# Minibinder mutations against a Variovorax nuclear transport factor 2 family protein

The target was a nuclear transport factor 2 family protein from Variovorax.

Target sequence: MEQQTSDMACSRDAYEGVFALVDVYFQSIYTGNAEALRSTFDPKCRLFADVDGSRYEKSVDEYVQGVANRKSPRGLGEPFRMQAIGVEVLGAIALVRTRQLMLGFDYRDYLTLVRRDGQWLIASKTFVNVASAESSASPAR

Starting binder sequence: EEYIYFIFITKYNVYILFEDGDVVFIMKEDLTEEFQEYLKDLAINKIYNVPKEKILKLIKEHLK

Predicted structure:
């Protein structure tokens, strides 16, 4: 039990860092806070999705600009409906699956994270809308 | 029997990690206020001797 407790304590710090990062990511998207959102990403992160048969591929700068240029879910009075639905942490890397019900969409993200200089950052994001939504929102979720 | 390893609570979400590596993710607003306070008390006081099956049952019972 002592061996497991010590191992879990190290894992605990990593998990807490991952959860804190993801929480900033969610709140930044919800409020449309472009500066906070940018801070969760590695600057070299690429974002990928397939949108209506067209390839979606953006830099962090392009994504964050899109978020800044549209009404946020909070600004539209939407409830906060964002959560992690899967997590794996291995040393200084992590995988997080998320769900965001926002702007008429049901988004699922696959995020890969790296820990750099003691800070967790999103190194890649791929995503899809899994629900039929009646209205379009900016692809920059 | 698997127990809670730790509970992490953010502004909108609760994360419960179990000793077997499973994680439960819950939005706070999906829980009764009473149960949110219960989970907060467990997290603050580090009361982790709660079996996984018991906490999962309580979660189901306290969903809005």
């Amino acid at each position: 039990m002592e061996q497991q407790t010590s191992d879990m304590a190290c894992s605990r710090d990593a998990y807490e860092g991952v959860f804190a990062l993801v929480d900033v990511y969610f709140q930044s998207i919800y409020t449309g806070n472009a500066e906070a959102l940018r801070s969760t990403f590695d600057p070299k992160c690429r974002l990928f999705a397939d949108v209506d048969g067209s390839r979606y591929e953006k830099s962090v700068d392009e994504y964050v600009q899109g978020v800044a240029n549209r009404k946020s879910p909070r600004g539209l009075g939407e409830p906060f409906r964002m959560q992690a639905i899967g997590v794996e942490v291995l040393g200084a890397i992590a995988l997080v699956r998320t769900r965001q019900l926002m702007l008429g969409f049901d988004y699922r993200d696959y995020l890969t994270l790296v820990r750099r200089d003691g800070q967790w950052l999103i190194a890649s994001k791929t995503f899809v809308n899994v629900a039929s939504a009646e209205s379009s929102a900016s692809p920059a979720r | 029997e698997e127990y809670i390893y730790f509970i992490f609570i953010t502004k909108y979400n609760v994360y419960i990690l179990f000793e077997d590596g499973d994680v439960v993710f819950i939005m706070k607003e999906d829980l009764t206020e009473e149960f949110q306070e219960y989970l907060k008390d467990l997290a603050i006081n580090k009361i982790y001797n709660v079996p996984k099956e018991k906490i999962l049952k309580l979660i189901k019972e306290h969903l809005k």

All structures and binding outcomes described here were computationally predicted, and none was measured.

## Round 1: Y12S

Y12S ranked lower than the starting design, which remained the baseline. From a binder loop, Y12 had rested against target Q27 and F80. Serine reached only F80, the binder shifted, and binder Y5 lost its hydrogen bond to the backbone of target M8. Serine was probably too small to span the surface the ring had covered.

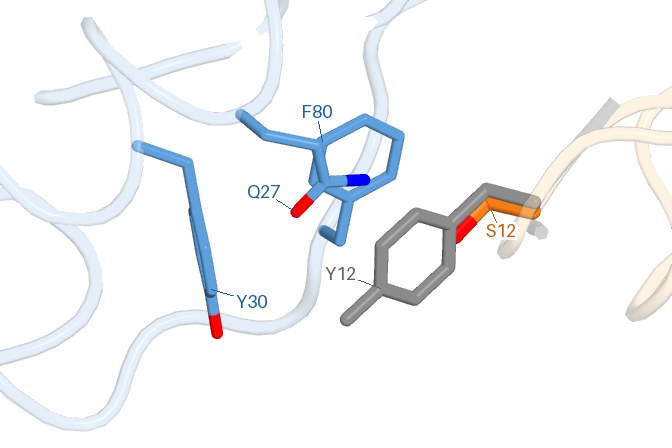
Y12S beside target Q27, Y30 and F80, with the old side chain in gray, the new one in orange and target residues in blue. These views use one predicted model apiece and draw its polar contacts as dashes; the text goes by what most predictions agree on, which may be fewer bonds.

## Round 2: D30Y

D30Y left the ranking essentially unchanged and was not kept. The loop aspartate had formed a salt bridge with target R81, whereas tyrosine found no stable partner. Binder T10 also lost its hydrogen bond to target D23, while binder Y15 gained one to the backbone of target A84 and binder F25 reached target F19. The salt bridge appeared dispensable, unless these gains offset it.

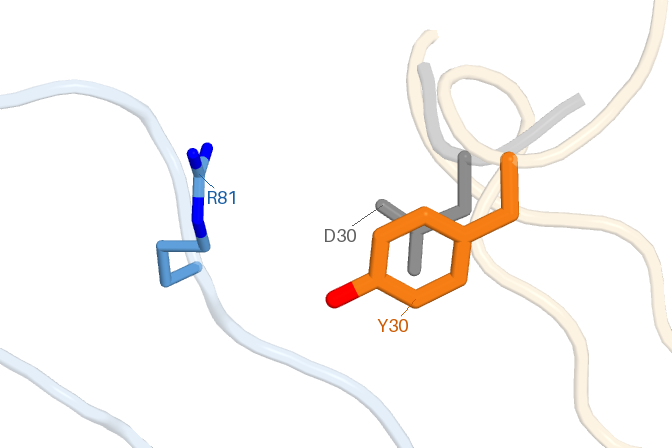
D30Y with target R81.

## Round 3: G21E

G21E ranked higher and became the baseline. Glycine, in the binder's third strand, had made no lasting contact, but glutamate lay against target M8. The gain plausibly came from extending the interface with a side chain where there had been none. No salt bridge appeared.

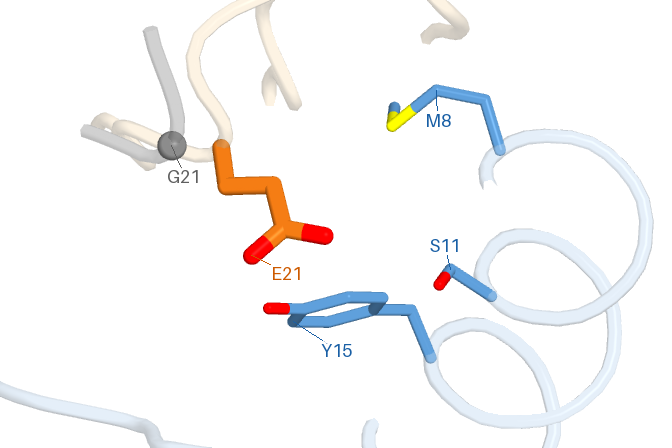
G21E near target M8, S11 and Y15.

## Round 4: F8M + K11L

F8M + K11L ranked far worse and was dropped. Binder F8, in the first strand, had covered E16, F19 and A20 on a target helix, and loop residue K11 had touched target Q27. The variant could not be placed reliably on the target. It had lost both an aromatic ring and a positive charge, and this round could not separate their effects.

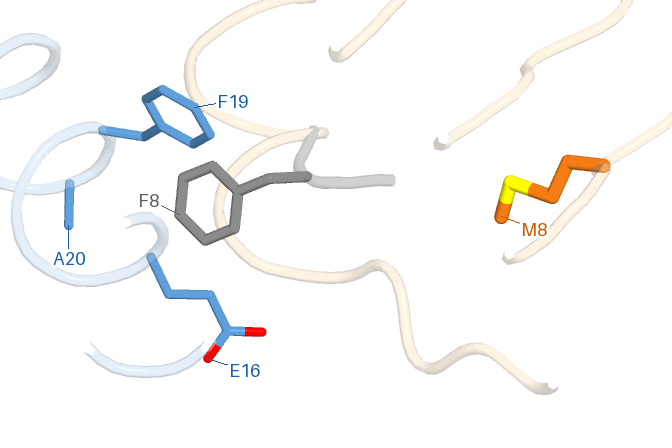
F8M with target E16, F19 and A20, the variant overlaid on the earlier design's pose.

## Round 5: K11N

K11N also fell far below the baseline. Lysine's contact with target Q27 gave way to a complex with no dependable binding arrangement. Neither leucine nor asparagine retains the reach or charge of lysine, so one of those properties may have mattered. The modest Q27 contact did not explain so large a drop.

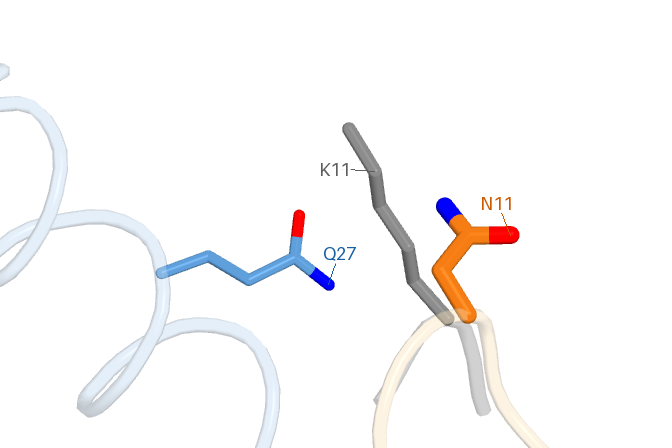
K11N with target Q27, the variant superimposed on the earlier design's pose.

## Round 6: Y12W

With Y12W, the design ranked much lower, and tyrosine was retained. Where binder Y12 had sat against target Q27 and F80, tryptophan yielded no credible placement of the binder. Together with the serine result, this suggested a site that needed a ring but accommodated a larger one poorly.

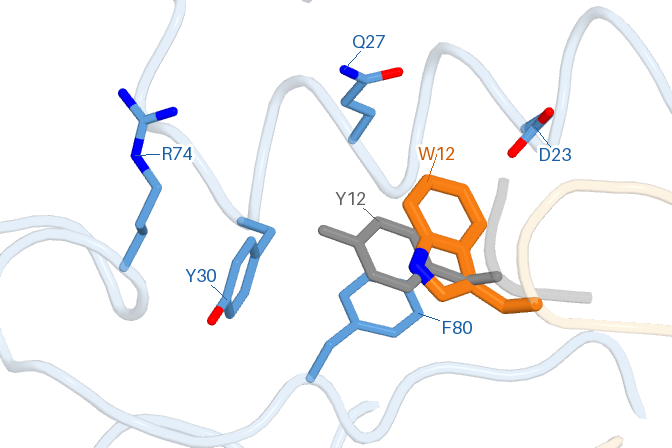
Y12W among target D23, Q27, Y30, R74 and F80.

## Round 7: F8H

F8H ranked worse than the baseline. Histidine held on to target F19 but lost phenylalanine's contacts with E16 and A20. Binder T10 lost its hydrogen bond to target D23, although binder Y15 gained packing and a hydrogen bond with target A84. The smaller, more polar ring probably covered this helical face less well.

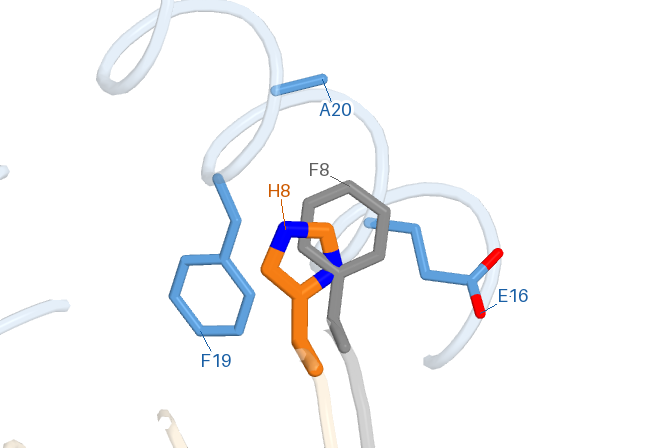
F8H facing target E16, F19 and A20.

## Round 8: F6Y + L17F

The pair F6Y + L17F ranked far lower. Binder F6, in the first strand, had contacted target R12, Y15, E16 and F19, of which tyrosine kept only R12. In the second strand, F17 added target F19 to leucine's contact with target Y15. Binder F25 also reached F19, while binder F8 lost target A20. The added hydroxyl and the new ring may have competed for a tight, largely nonpolar space.

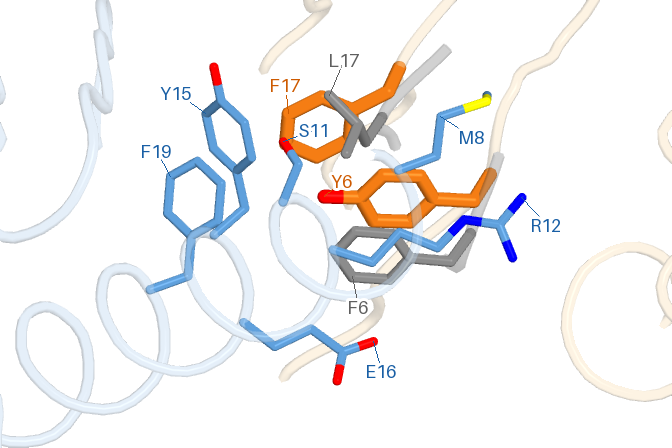
F6Y + L17F with target M8, S11, R12, Y15, E16 and F19.

## Round 9: Y5L + D30S

Y5L + D30S ranked below the baseline. In the first strand, leucine preserved packing on target M8 and R12 but could not make tyrosine's hydrogen bonds to the M8 and A9 backbone. Serine gave up the salt bridge to target R81. Binder E21 and V23 met target Y15, while V23 left target V87 and binder T10 lost its bond to target D23. The decline could not be assigned to either mutation.

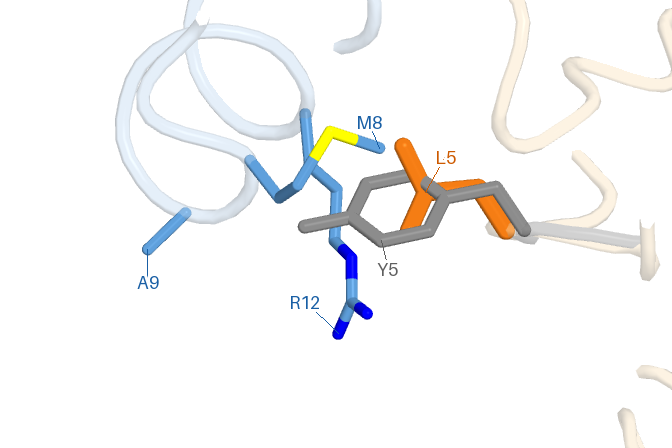
Y5L beside target M8, A9 and R12.

## Round 10: L17F

On its own, L17F ranked worse and was discarded. Phenylalanine again touched both target Y15 and F19, where leucine had touched only Y15. The contacts did not explain the decline, though crowding was possible. The larger drop in round 8 suggested that F6Y had added a penalty of its own, at least alongside F17.

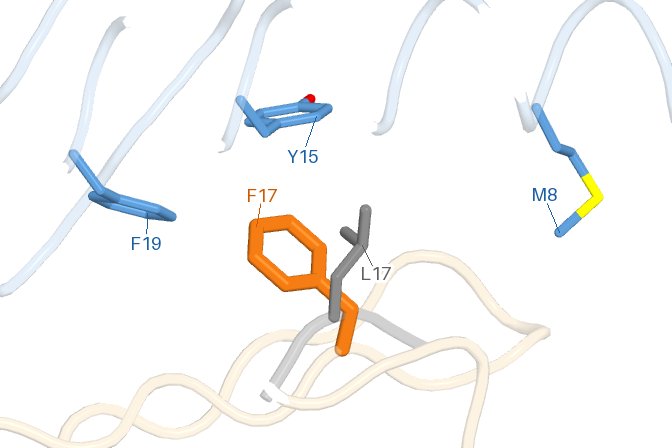
L17F with target M8, Y15 and F19.

## Round 11: F25N + M27I

F25N + M27I ranked better, and both third-strand mutations were carried forward. F25 had lain across target A84 through V87. N25 instead packed on target Q83 and A84, hydrogen bonding through its own backbone to Q83 and also bonding to the backbone of A84. I27 kept methionine's contacts with target R81 and Q83 and added F80.

Binder Y12 reached target Y30, and binder N13 reached F80. These gains came with the loss of binder E29's salt bridge to R81 and with binder K11 approaching the like-charged target R74. Polar pairing along the target strand may have suited it better than a bulky ring, although the mutations were not tested singly.

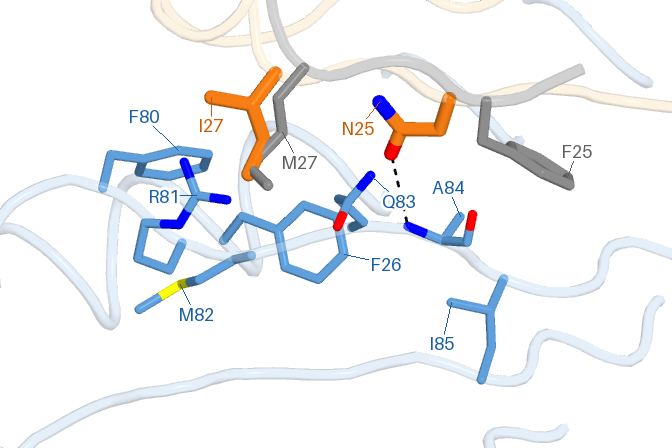
F25N + M27I with target F26 and the stretch from F80 to I85.

## Round 12: F6E + N13R

F6E + N13R ranked far below the new baseline. E6 formed a salt bridge with target R12 but lost the ring's contacts with target Y15, E16 and F19. In the second strand, R13 kept asparagine's hydrogen bond to the target M82 backbone, traded F80 for F26 and paired with target D23. The binder shifted, and its F8 left target A20 while gaining target R12 and Y15. The new salt bridges apparently could not compensate for the disturbed packing.

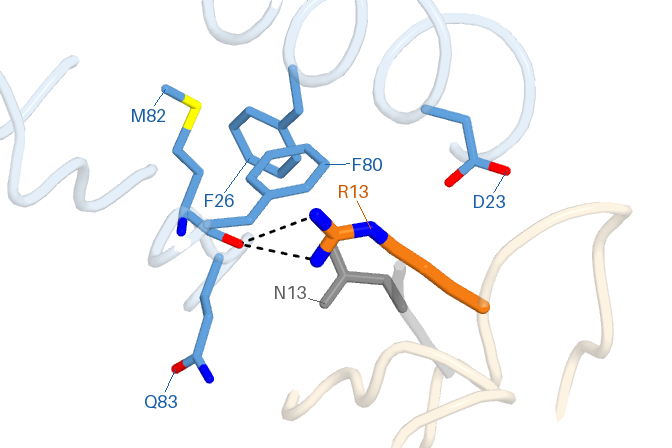
N13R with target D23, F26, F80, M82 and Q83.

## Round 13: F8W

F8W ranked lower, leaving the baseline in place. Despite its size, tryptophan touched only target F19 and A20, losing E16. Because histidine had also fared poorly, the site seemed to favor the shape of phenylalanine over aromatic character in general.

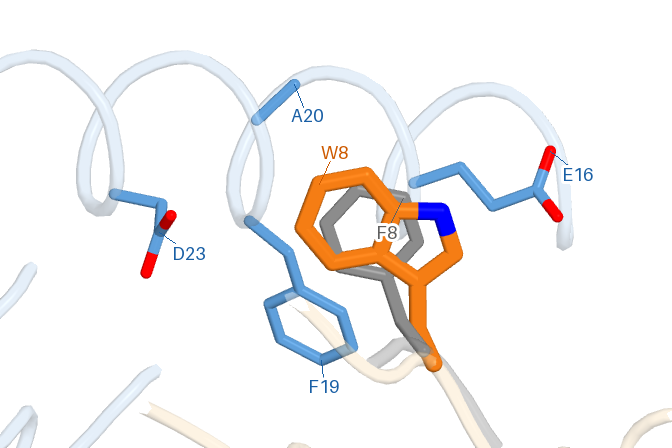
F8W against target E16, F19, A20 and D23.

## Round 14: Y5V + I27M

Y5V + I27M ranked about level with the baseline and was not adopted. Valine retained target R12 but lost the M8 contact and the hydrogen bonds to the target backbone. Methionine added target M82 to F80, R81 and Q83, and binder E29 regained its salt bridge with R81. Either both positions were tolerant, or a loss at one balanced a gain at the other.

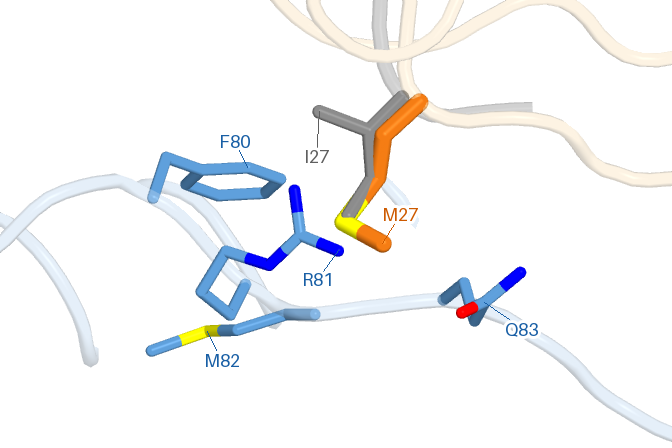
I27M alongside target F80, R81, M82 and Q83.

## Round 15: Y15W

Y15W ranked higher and was taken into the baseline. Binder Y15, in the second strand, had packed on target F19 and D23 and hydrogen bonded to D23. Tryptophan gave up D23, kept F19 and reached target V22 and A84, while binder I27 exchanged target F80 for M82. Filling the nonpolar space between the target's helix and strand was probably worth more than the hydrogen bond.

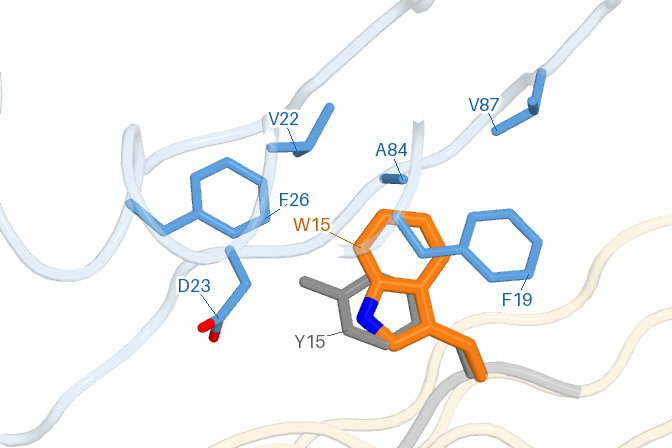
Y15W among target F19, V22, D23, F26, A84 and V87.

## Round 16: N13R + V23A

N13R + V23A ranked much worse. Arginine again kept the bond to the target M82 backbone, left F80 and engaged D23 and F26. In the third strand, alanine kept target V87 but lost valine's contacts with target Y15 and F19. The binder moved, separating its Y5, F8 and Y12 from target R12, A20 and Y30, respectively. Both arginine variants had shifted, which implicated N13R, but each had also lost hydrophobic packing through its other mutation.

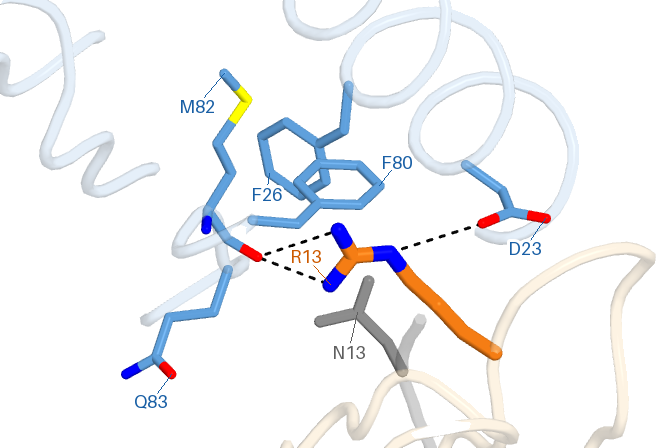
N13R near target D23, F26, F80, M82 and Q83.

## Round 17: W15L

W15L ranked lower, so tryptophan stayed. Leucine touched target F19 but fell short of V22 and A84. Binder T10, N13 and I27 also lost their links to target D23, F80 and M82, respectively. The result supported the inference that this site needed a broad hydrophobic side chain.

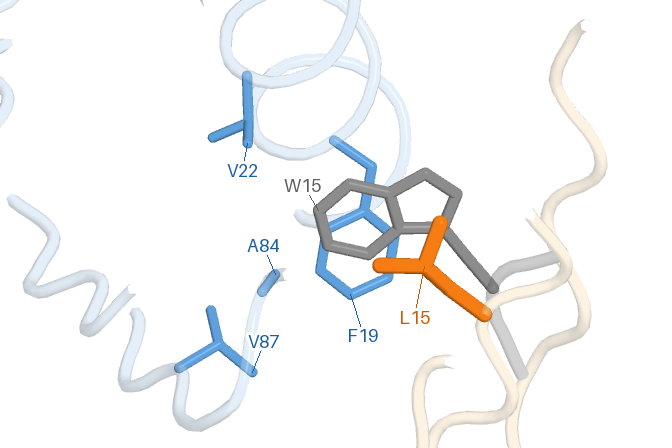
W15L with target F19, V22, A84 and V87.

## Final design and target preferences

The best design carried Y15W + G21E + F25N + M27I. It ranked far higher than the starting design, and its interface was predicted with confidence.

Final binder sequence: EEYIYFIFITKYNVWILFEDEDVVNIIKEDLTEEFQEYLKDLAINKIYNVPKEKILKLIKEHLK

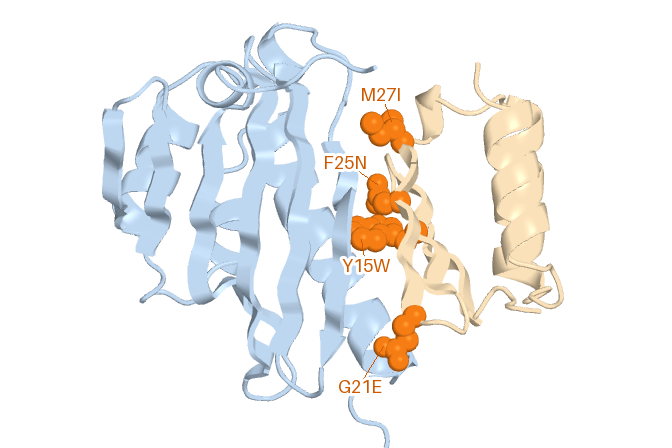
The final complex, with the target in pale blue, the binder in pale orange and side chains that differ from the start as orange spheres.

The predictions favored a closely fitted hydrophobic center around target Y15 and F19. Phenylalanines at binder positions 6 and 8 covered the helix, with leucine at 17 and valine at 23 alongside, and tryptophan at 15 bridged to target V22 and A84. At one edge, glutamate was preferred to glycine at binder position 21 and, in the final model, hydrogen bonded to target Y15.

In the binder loop, the models favored lysine at 11 beside target Q27 and tyrosine at 12 against target Q27, Y30 and F80, with T10 bonding to target D23. Along target M82 to A84, they favored asparagines at binder positions 13 and 25, which bonded to the backbone, and a hydrophobic side chain at 27. Salt bridges to target R81 seemed less important.

The predictions argued against enlarging binder positions 8, 12 or 17, shrinking 8, 12 or 15, and replacing K11 with leucine or asparagine. They also disfavored variants that traded central hydrophobic packing for new salt bridges.